Client: The site features a tryptophan on a target strand, beside the nonpolar side chains of a helix. The target is an Actinomycetes ABC transporter substrate-binding protein, and the binder is a 67-residue minibinder.

Target: MAVVVPLQGSEAIYGQSGVLCSRLACEEINDAGGVLAQPVKLRLVDGGAGPDRVASEVERLITGGQVDAVVGWHLSTVRQQLAPRTRGRIPYVYTALYEGGESTPGVFAIGETPQIQLRPALWWMAEELGVRRWFVVGNDYVWPRRSTALVERFLQERDDIQIVGVQFVELGTSDFDAVLRSIEKSAC

Starting binder: MDNLFILLLFDQPIVFAHRTDDGRVIYFASLSVDGRFRIRQFTLDELLERYPDTEIGRFLRAFDERR

This is the structural model for those sequences.
Amino acid sequence: MAVVVPLQGSEAIYGQSGVLCSRLACEEINDAGGVLAQPVKLRLVDGGAGPDRVASEVERLITGGQVDAVVGWHLSTVRQQLAPRTRGRIPYVYTALYEGGESTPGVFAIGETPQIQLRPALWWMAEELGVRRWFVVGNDYVWPRRSTALVERFLQERDDIQIVGVQFVELGTSDFDAVLRSIEKSAC
Amino acid sequence: MDNLFILLLFDQPIVFAHRTDDGRVIYFASLSVDGRFRIRQFTLDELLERYPDTEIGRFLRAFDERR
């Protein structure tokens, strides 16, 4: 089984927990007799590498017959590259929170989506705090962009809440002055 | 006019920040408790202690300093 977790990049602070949790789960499964009466063996893949590199490495493992399944906790950009490489070959379980919309056959996306996370929060804040105007800030990749688009779609169900501005920044950004100026302009 | 909220989509947790009419900033962040999504209010210090070297922490520091 390939375990894809970030070992470098901005998400690397979570990767070691993913390794340890995967090893613990593997031990528990093997103590219970494994899968199809065979022990589960883990192959670690650095999901924090570039999306094409991660997908190519996993594809090599699949083509070489070295893995029977993929379990991943990583960015959606990696999933979008990896899912086509697993299609029709082996099962792929994607466990991170994500934007929704994964439909590749054999991919099982089990993470929470904006319908579960964002819609209830927006409704609660409108009802309890009177919040009517939102500014969205996020990273410039598929998850924040599609999550924002889904929020805009949710808000079509009502006419009293709006997104007044959106700013997407590169992963790892440390200077937010331009974003803060945009927020200040939108507050007027 | 001062009821603008900021939604942060950098990573988990999802963070909401609000500057009130009197200039105070109130923070909310998502939690997963027993498999349920919840929103809880946090102080800035609580969020920075949990996420000191992330884009969330860097944004919140800069946002707070522009009061």

Consultant: That tryptophan is W134. Every structure and binding effect here is computed, not measured. Each step makes substitutions in the reference, the best binder so far.

Client: What about L to A at position 4, E to S at 55 and F to R at 59?

Consultant: They underperform in silico. Binder A4 loses target W134 and A187, S55 has no lasting contact, and R59 trades a nonpolar patch around target F176 for hydrogen bonds. Any of these losses could matter.

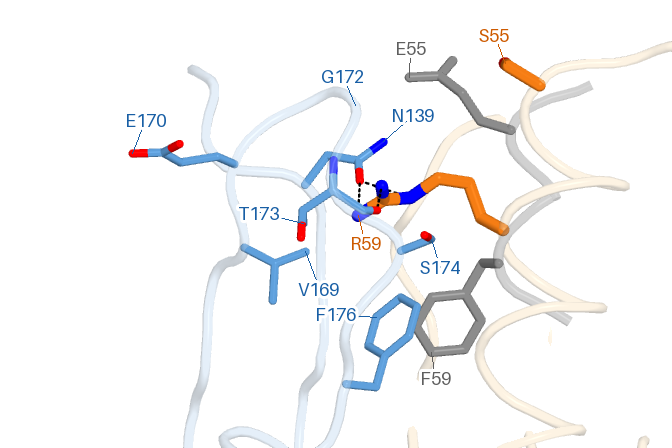
Binder F to R at 59 and E to S at 55 near target N139 and F176, with the old binder overlaid on the new pose (old side chains gray, new orange, target blue). These views use one predicted model apiece and draw its polar contacts as dashes; the description keeps to bonds found in a majority of the models.

Client: F to K at position 5, Q to V at 12 and I to L at 14?

Consultant: This set comes out behind in the prediction. Binder K5 keeps its backbone pairing but loses target M125 and L129, plausibly because charge suits them poorly. Binder V12 also loses target L97, while L14 preserves its position's contacts.

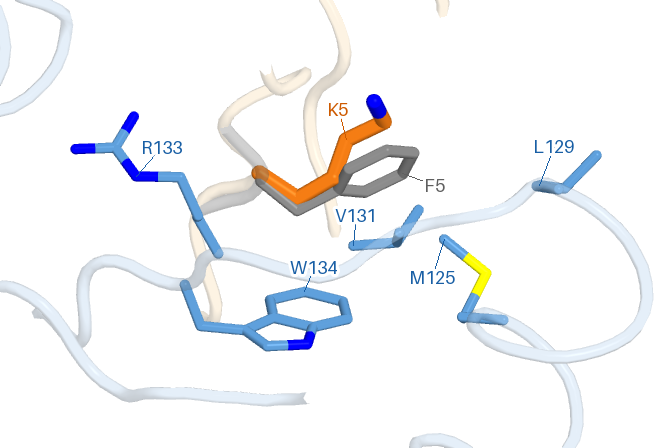
Binder F to K at 5, with target M125, L129 and W134.

Client: M to I at position 1, L to Y at 9 and E to M at 55?

Consultant: The reference stays ahead in the prediction. Binder Y9 hydrogen-bonds to target W143 and S147, but positions 9 and 55 both lose their hydrogen bonds to target N139, which may outweigh that gain. Position 1 has little contact either way.

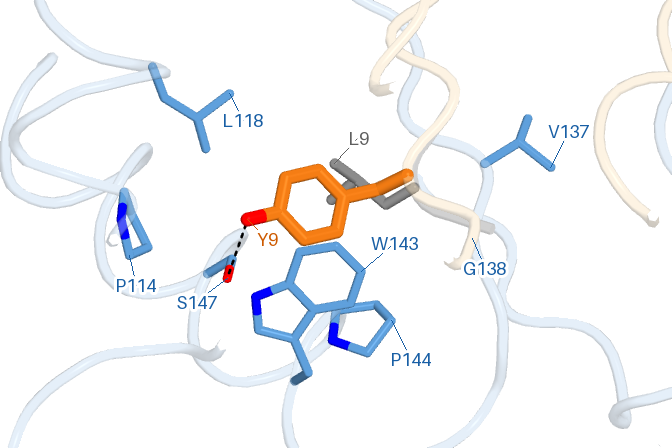
Binder L to Y at 9, with target W143, P144 and S147.

Client: F to K at position 16, E to L at 55 and F to V at 63?

Consultant: That variant falls far behind in silico. Binder F16 normally rests against target A121, M125 and W134, E55 bonds to N139, and F63 touches L180. The new pose is too uncertain to say what replaces those contacts.

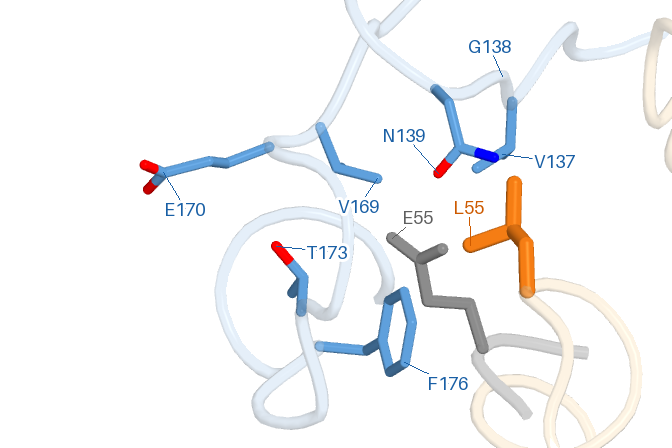
Binder E to L at 55, with target N139, T173 and F176.

Client: F to Y at positions 5 and 59, with R to I at 66?

Consultant: These underperform in silico. Binder Y5 loses target L129, Y59 loses V137, L180 and I183, and I66 cannot form the salt bridges to D177 and E184. Hydroxyls may fit these greasy surfaces badly, though no substitution is isolated.

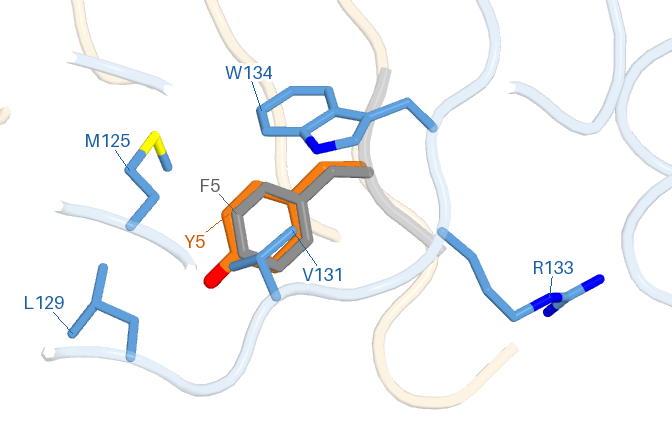
Binder F to Y at 5, with target M125, L129 and W134.

Client: Q to M at position 12, F to S at 37 and R to E at 66?

Consultant: The prediction is about level, so the reference stays. Binder E66 gives up the salt bridges, M12 adds target W73, and S37 swaps Q117 for hydrogen bonds to E112. The changes may offset one another, or each matter little.

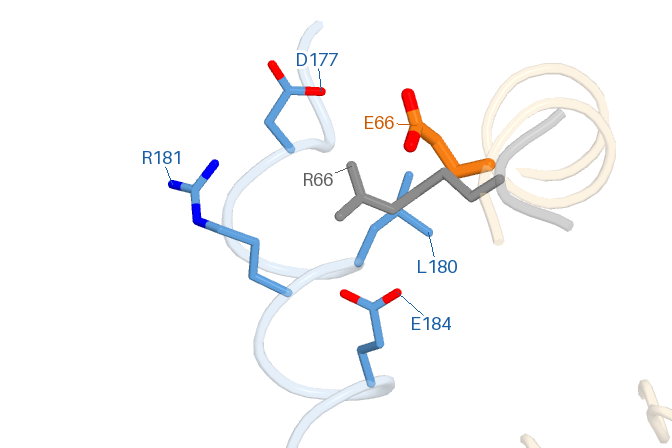
Binder R to E at 66, with target D177, L180 and E184.

Client: I to M at position 14?

Consultant: It roughly ties in silico and is not kept. Both side chains lie against target Q117 and L118, so either nonpolar shape seems adequate.

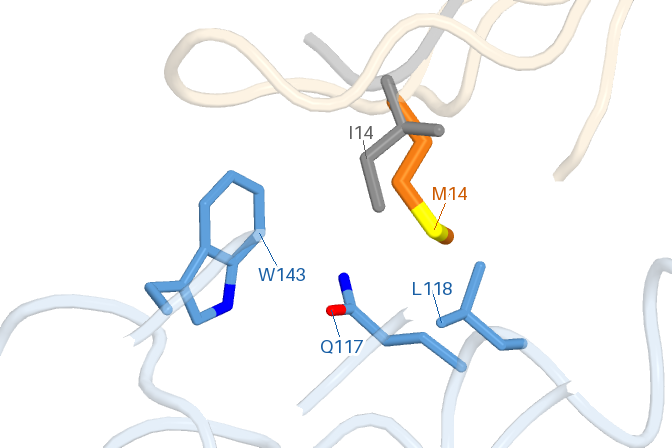
Binder I to M at 14, with target Q117 and L118.

Client: R to H at position 66?

Consultant: The prediction hardly moves, and R66 stays. Histidine still touches target L180 and hydrogen-bonds to E184, suggesting that the salt bridges are dispensable.

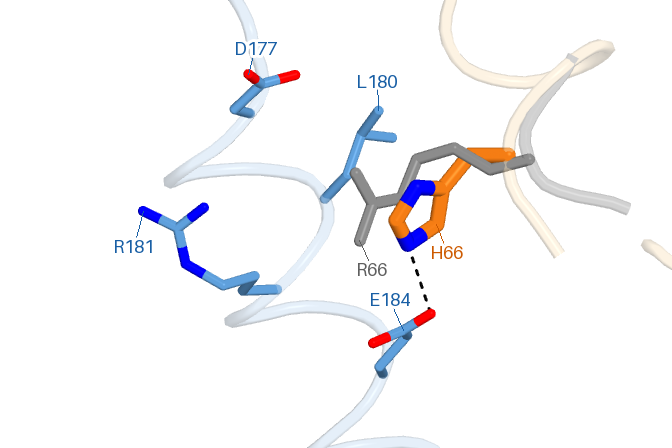
Binder R to H at 66, with target L180 and E184.

Client: L to W at position 7, Q to R at 12 and E to Y at 55?

Consultant: Together they come out behind in the prediction. Binder W7 gains target V151, and R12 still touches L97. But Y55 loses the hydrogen bonds to target N139 and T173, and neighboring binder R58 lets go too, a possible cause.

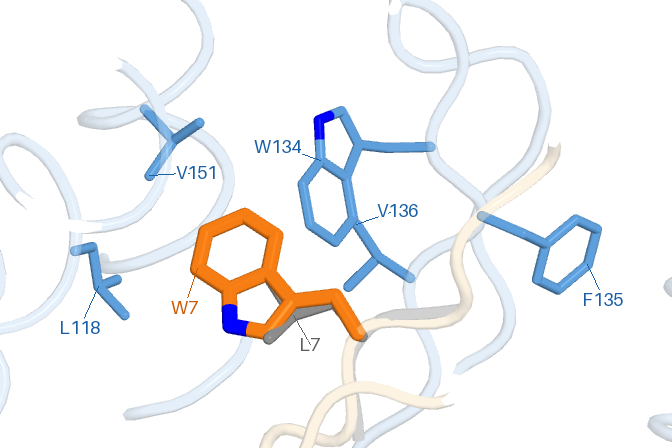
Binder L to W at 7, with target W134, V136 and V151.

Client: L to F at position 9?

Consultant: It draws level in silico and is not adopted. The ring reaches further into the pocket by target W143, adding S147, T148 and V151. Binder L7, I14 and R58 shed contacts, perhaps cancelling the gain.

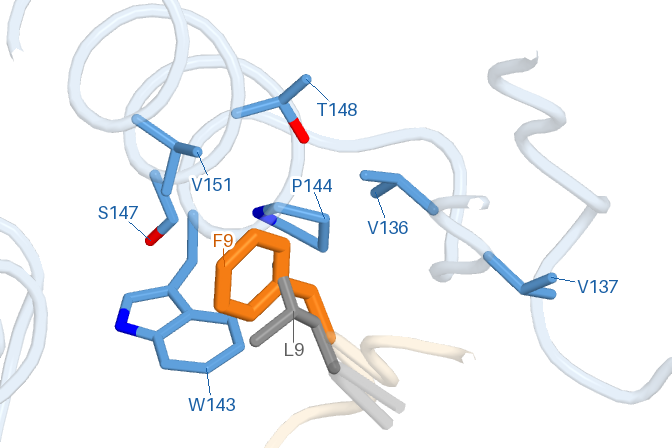
Binder L to F at 9, with target W143, S147 and V151.

Client: N to I at position 3, L to F at 8 and F to Y at 28?

Consultant: This trio outperforms in silico and becomes the reference. The contacts don't explain why: binder I3 and F8 only graze the target, and Y28 keeps target M125 and L129 but loses W124. An unfavorable approach between binder D11 and target E11 disappears, but no substitution can be credited individually.

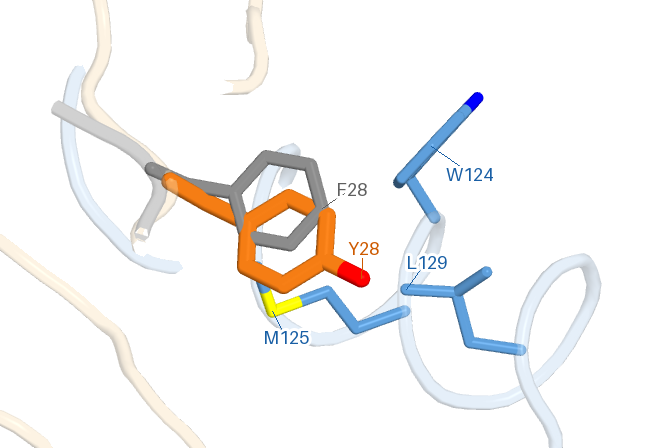
Binder F to Y at 28, with target W124, M125 and L129.

Client: L to Q at position 4, F to E at 5 and R to Y at 66?

Consultant: They trail the new reference in the prediction. Binder Q4 loses steady contact, and E5 loses target L129 and its backbone bond to R133. Binder Y66 still bonds to target E184, so the more polar strand is the likelier problem.

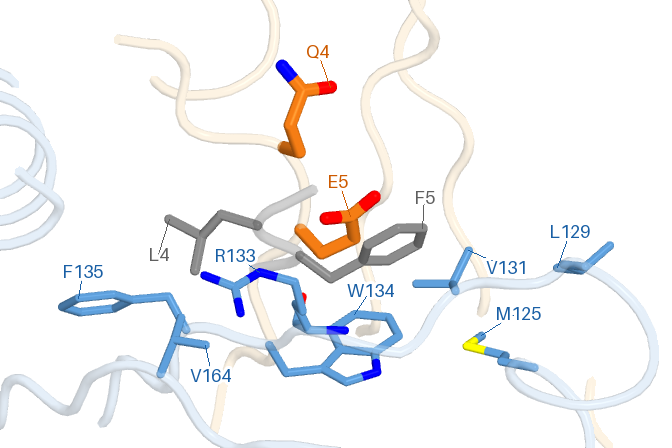
Binder L to Q at 4 and F to E at 5, with target L129, R133 and W134.

Client: F to I at position 5?

Consultant: It comes out ahead in the prediction and is carried forward. The binder strand slides by one residue: I5 now faces target I183, while L4 takes over M125, V131 and W134. Binder I6 meets target V136, and F8 enters the W143 pocket previously held by L9. The benefit probably comes from this new alignment, which keeps the nonpolar surface covered.

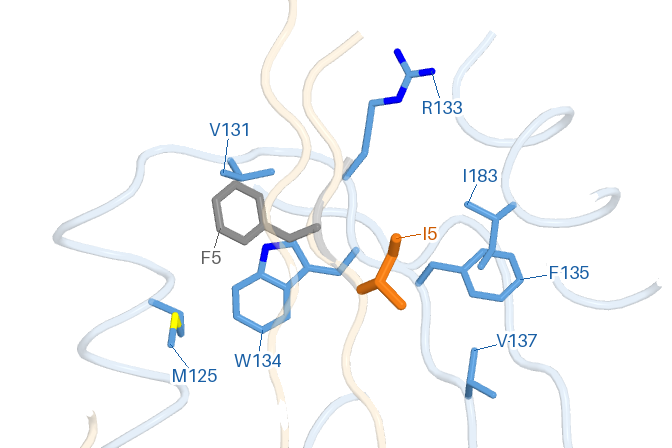
Binder F to I at 5, with target W134, F135 and I183.

Client: E to R at position 55?

Consultant: Arginine underperforms in silico. It retains only target G172, losing the hydrogen bonds to N139 and the G172 and T173 backbone, and binder R58 loses T173 and S174. This loop appears to suit a hydrogen-bond acceptor like glutamate, consistent with every replacement here belonging to a design that falls behind.

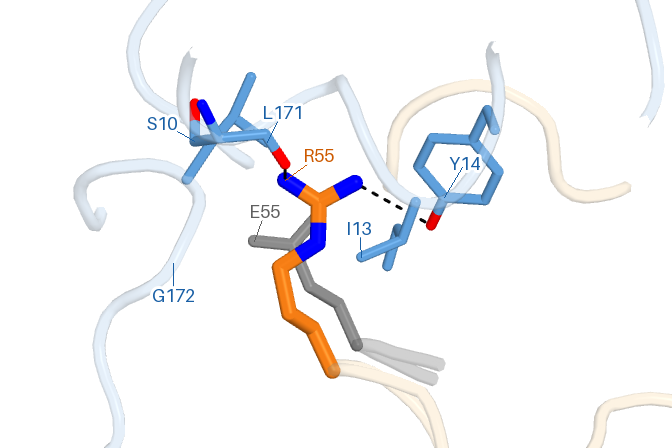
Binder E to R at 55 with target L171 and G172, the old binder overlaid on the new pose.

Client: F to L at position 59?

Consultant: Leucine comes out behind in the prediction. It keeps target F176 but loses L180 and I183, and the pose shifts, with binder I5 moving onto target W134. The larger ring may help hold the binder in place.

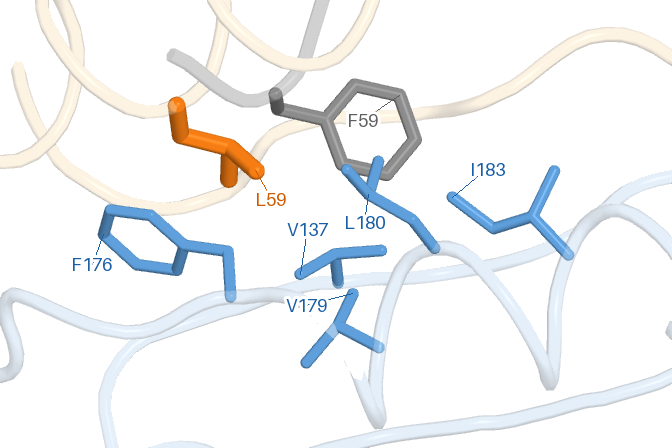
Binder F to L at 59, with target F176, L180 and I183.

Client: Which design is best overall?

Consultant: The one combining N to I at position 3, F to I at 5, L to F at 8 and F to Y at 28. It far outperforms the start in silico, with a confidently modelled interface.

Its sequence: MDILIILFLFDQPIVFAHRTDDGRVIYYASLSVDGRFRIRQFTLDELLERYPDTEIGRFLRAFDERR

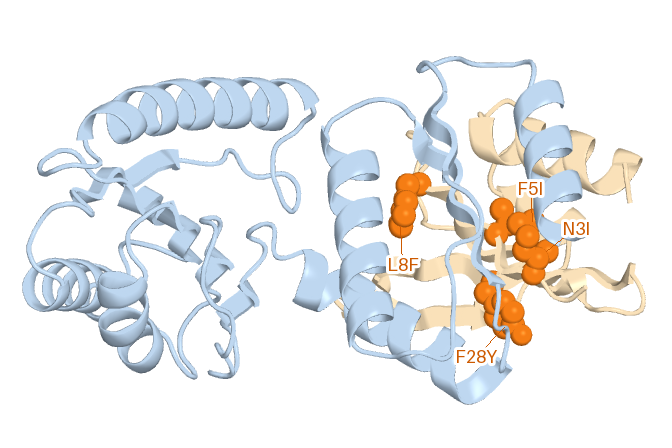
The final complex, target pale blue and binder pale orange, with side chains that differ from the start as orange spheres.

Client: So what does this target want?

Consultant: The predictions favor a nonpolar binder strand paired, backbone to backbone, with target R133, F135, V137 and N139. Binder L4 and I6 supply aliphatic side chains around target W134, F8 puts a ring in the W143 pocket, and I5 faces I183. On the binder helix, they favor glutamate at 55 for target N139 and the nearby loop, and phenylalanine at 59 across F176, L180 and I183. Binder positions 14 and 66 look tolerant, at least in the starting alignment.

The predictions argue against replacing E55, shrinking F59 or making it polar, and, less conclusively, putting polar side chains at 4 and 5. Extra contacts in one pocket may bring no predicted gain if others loosen.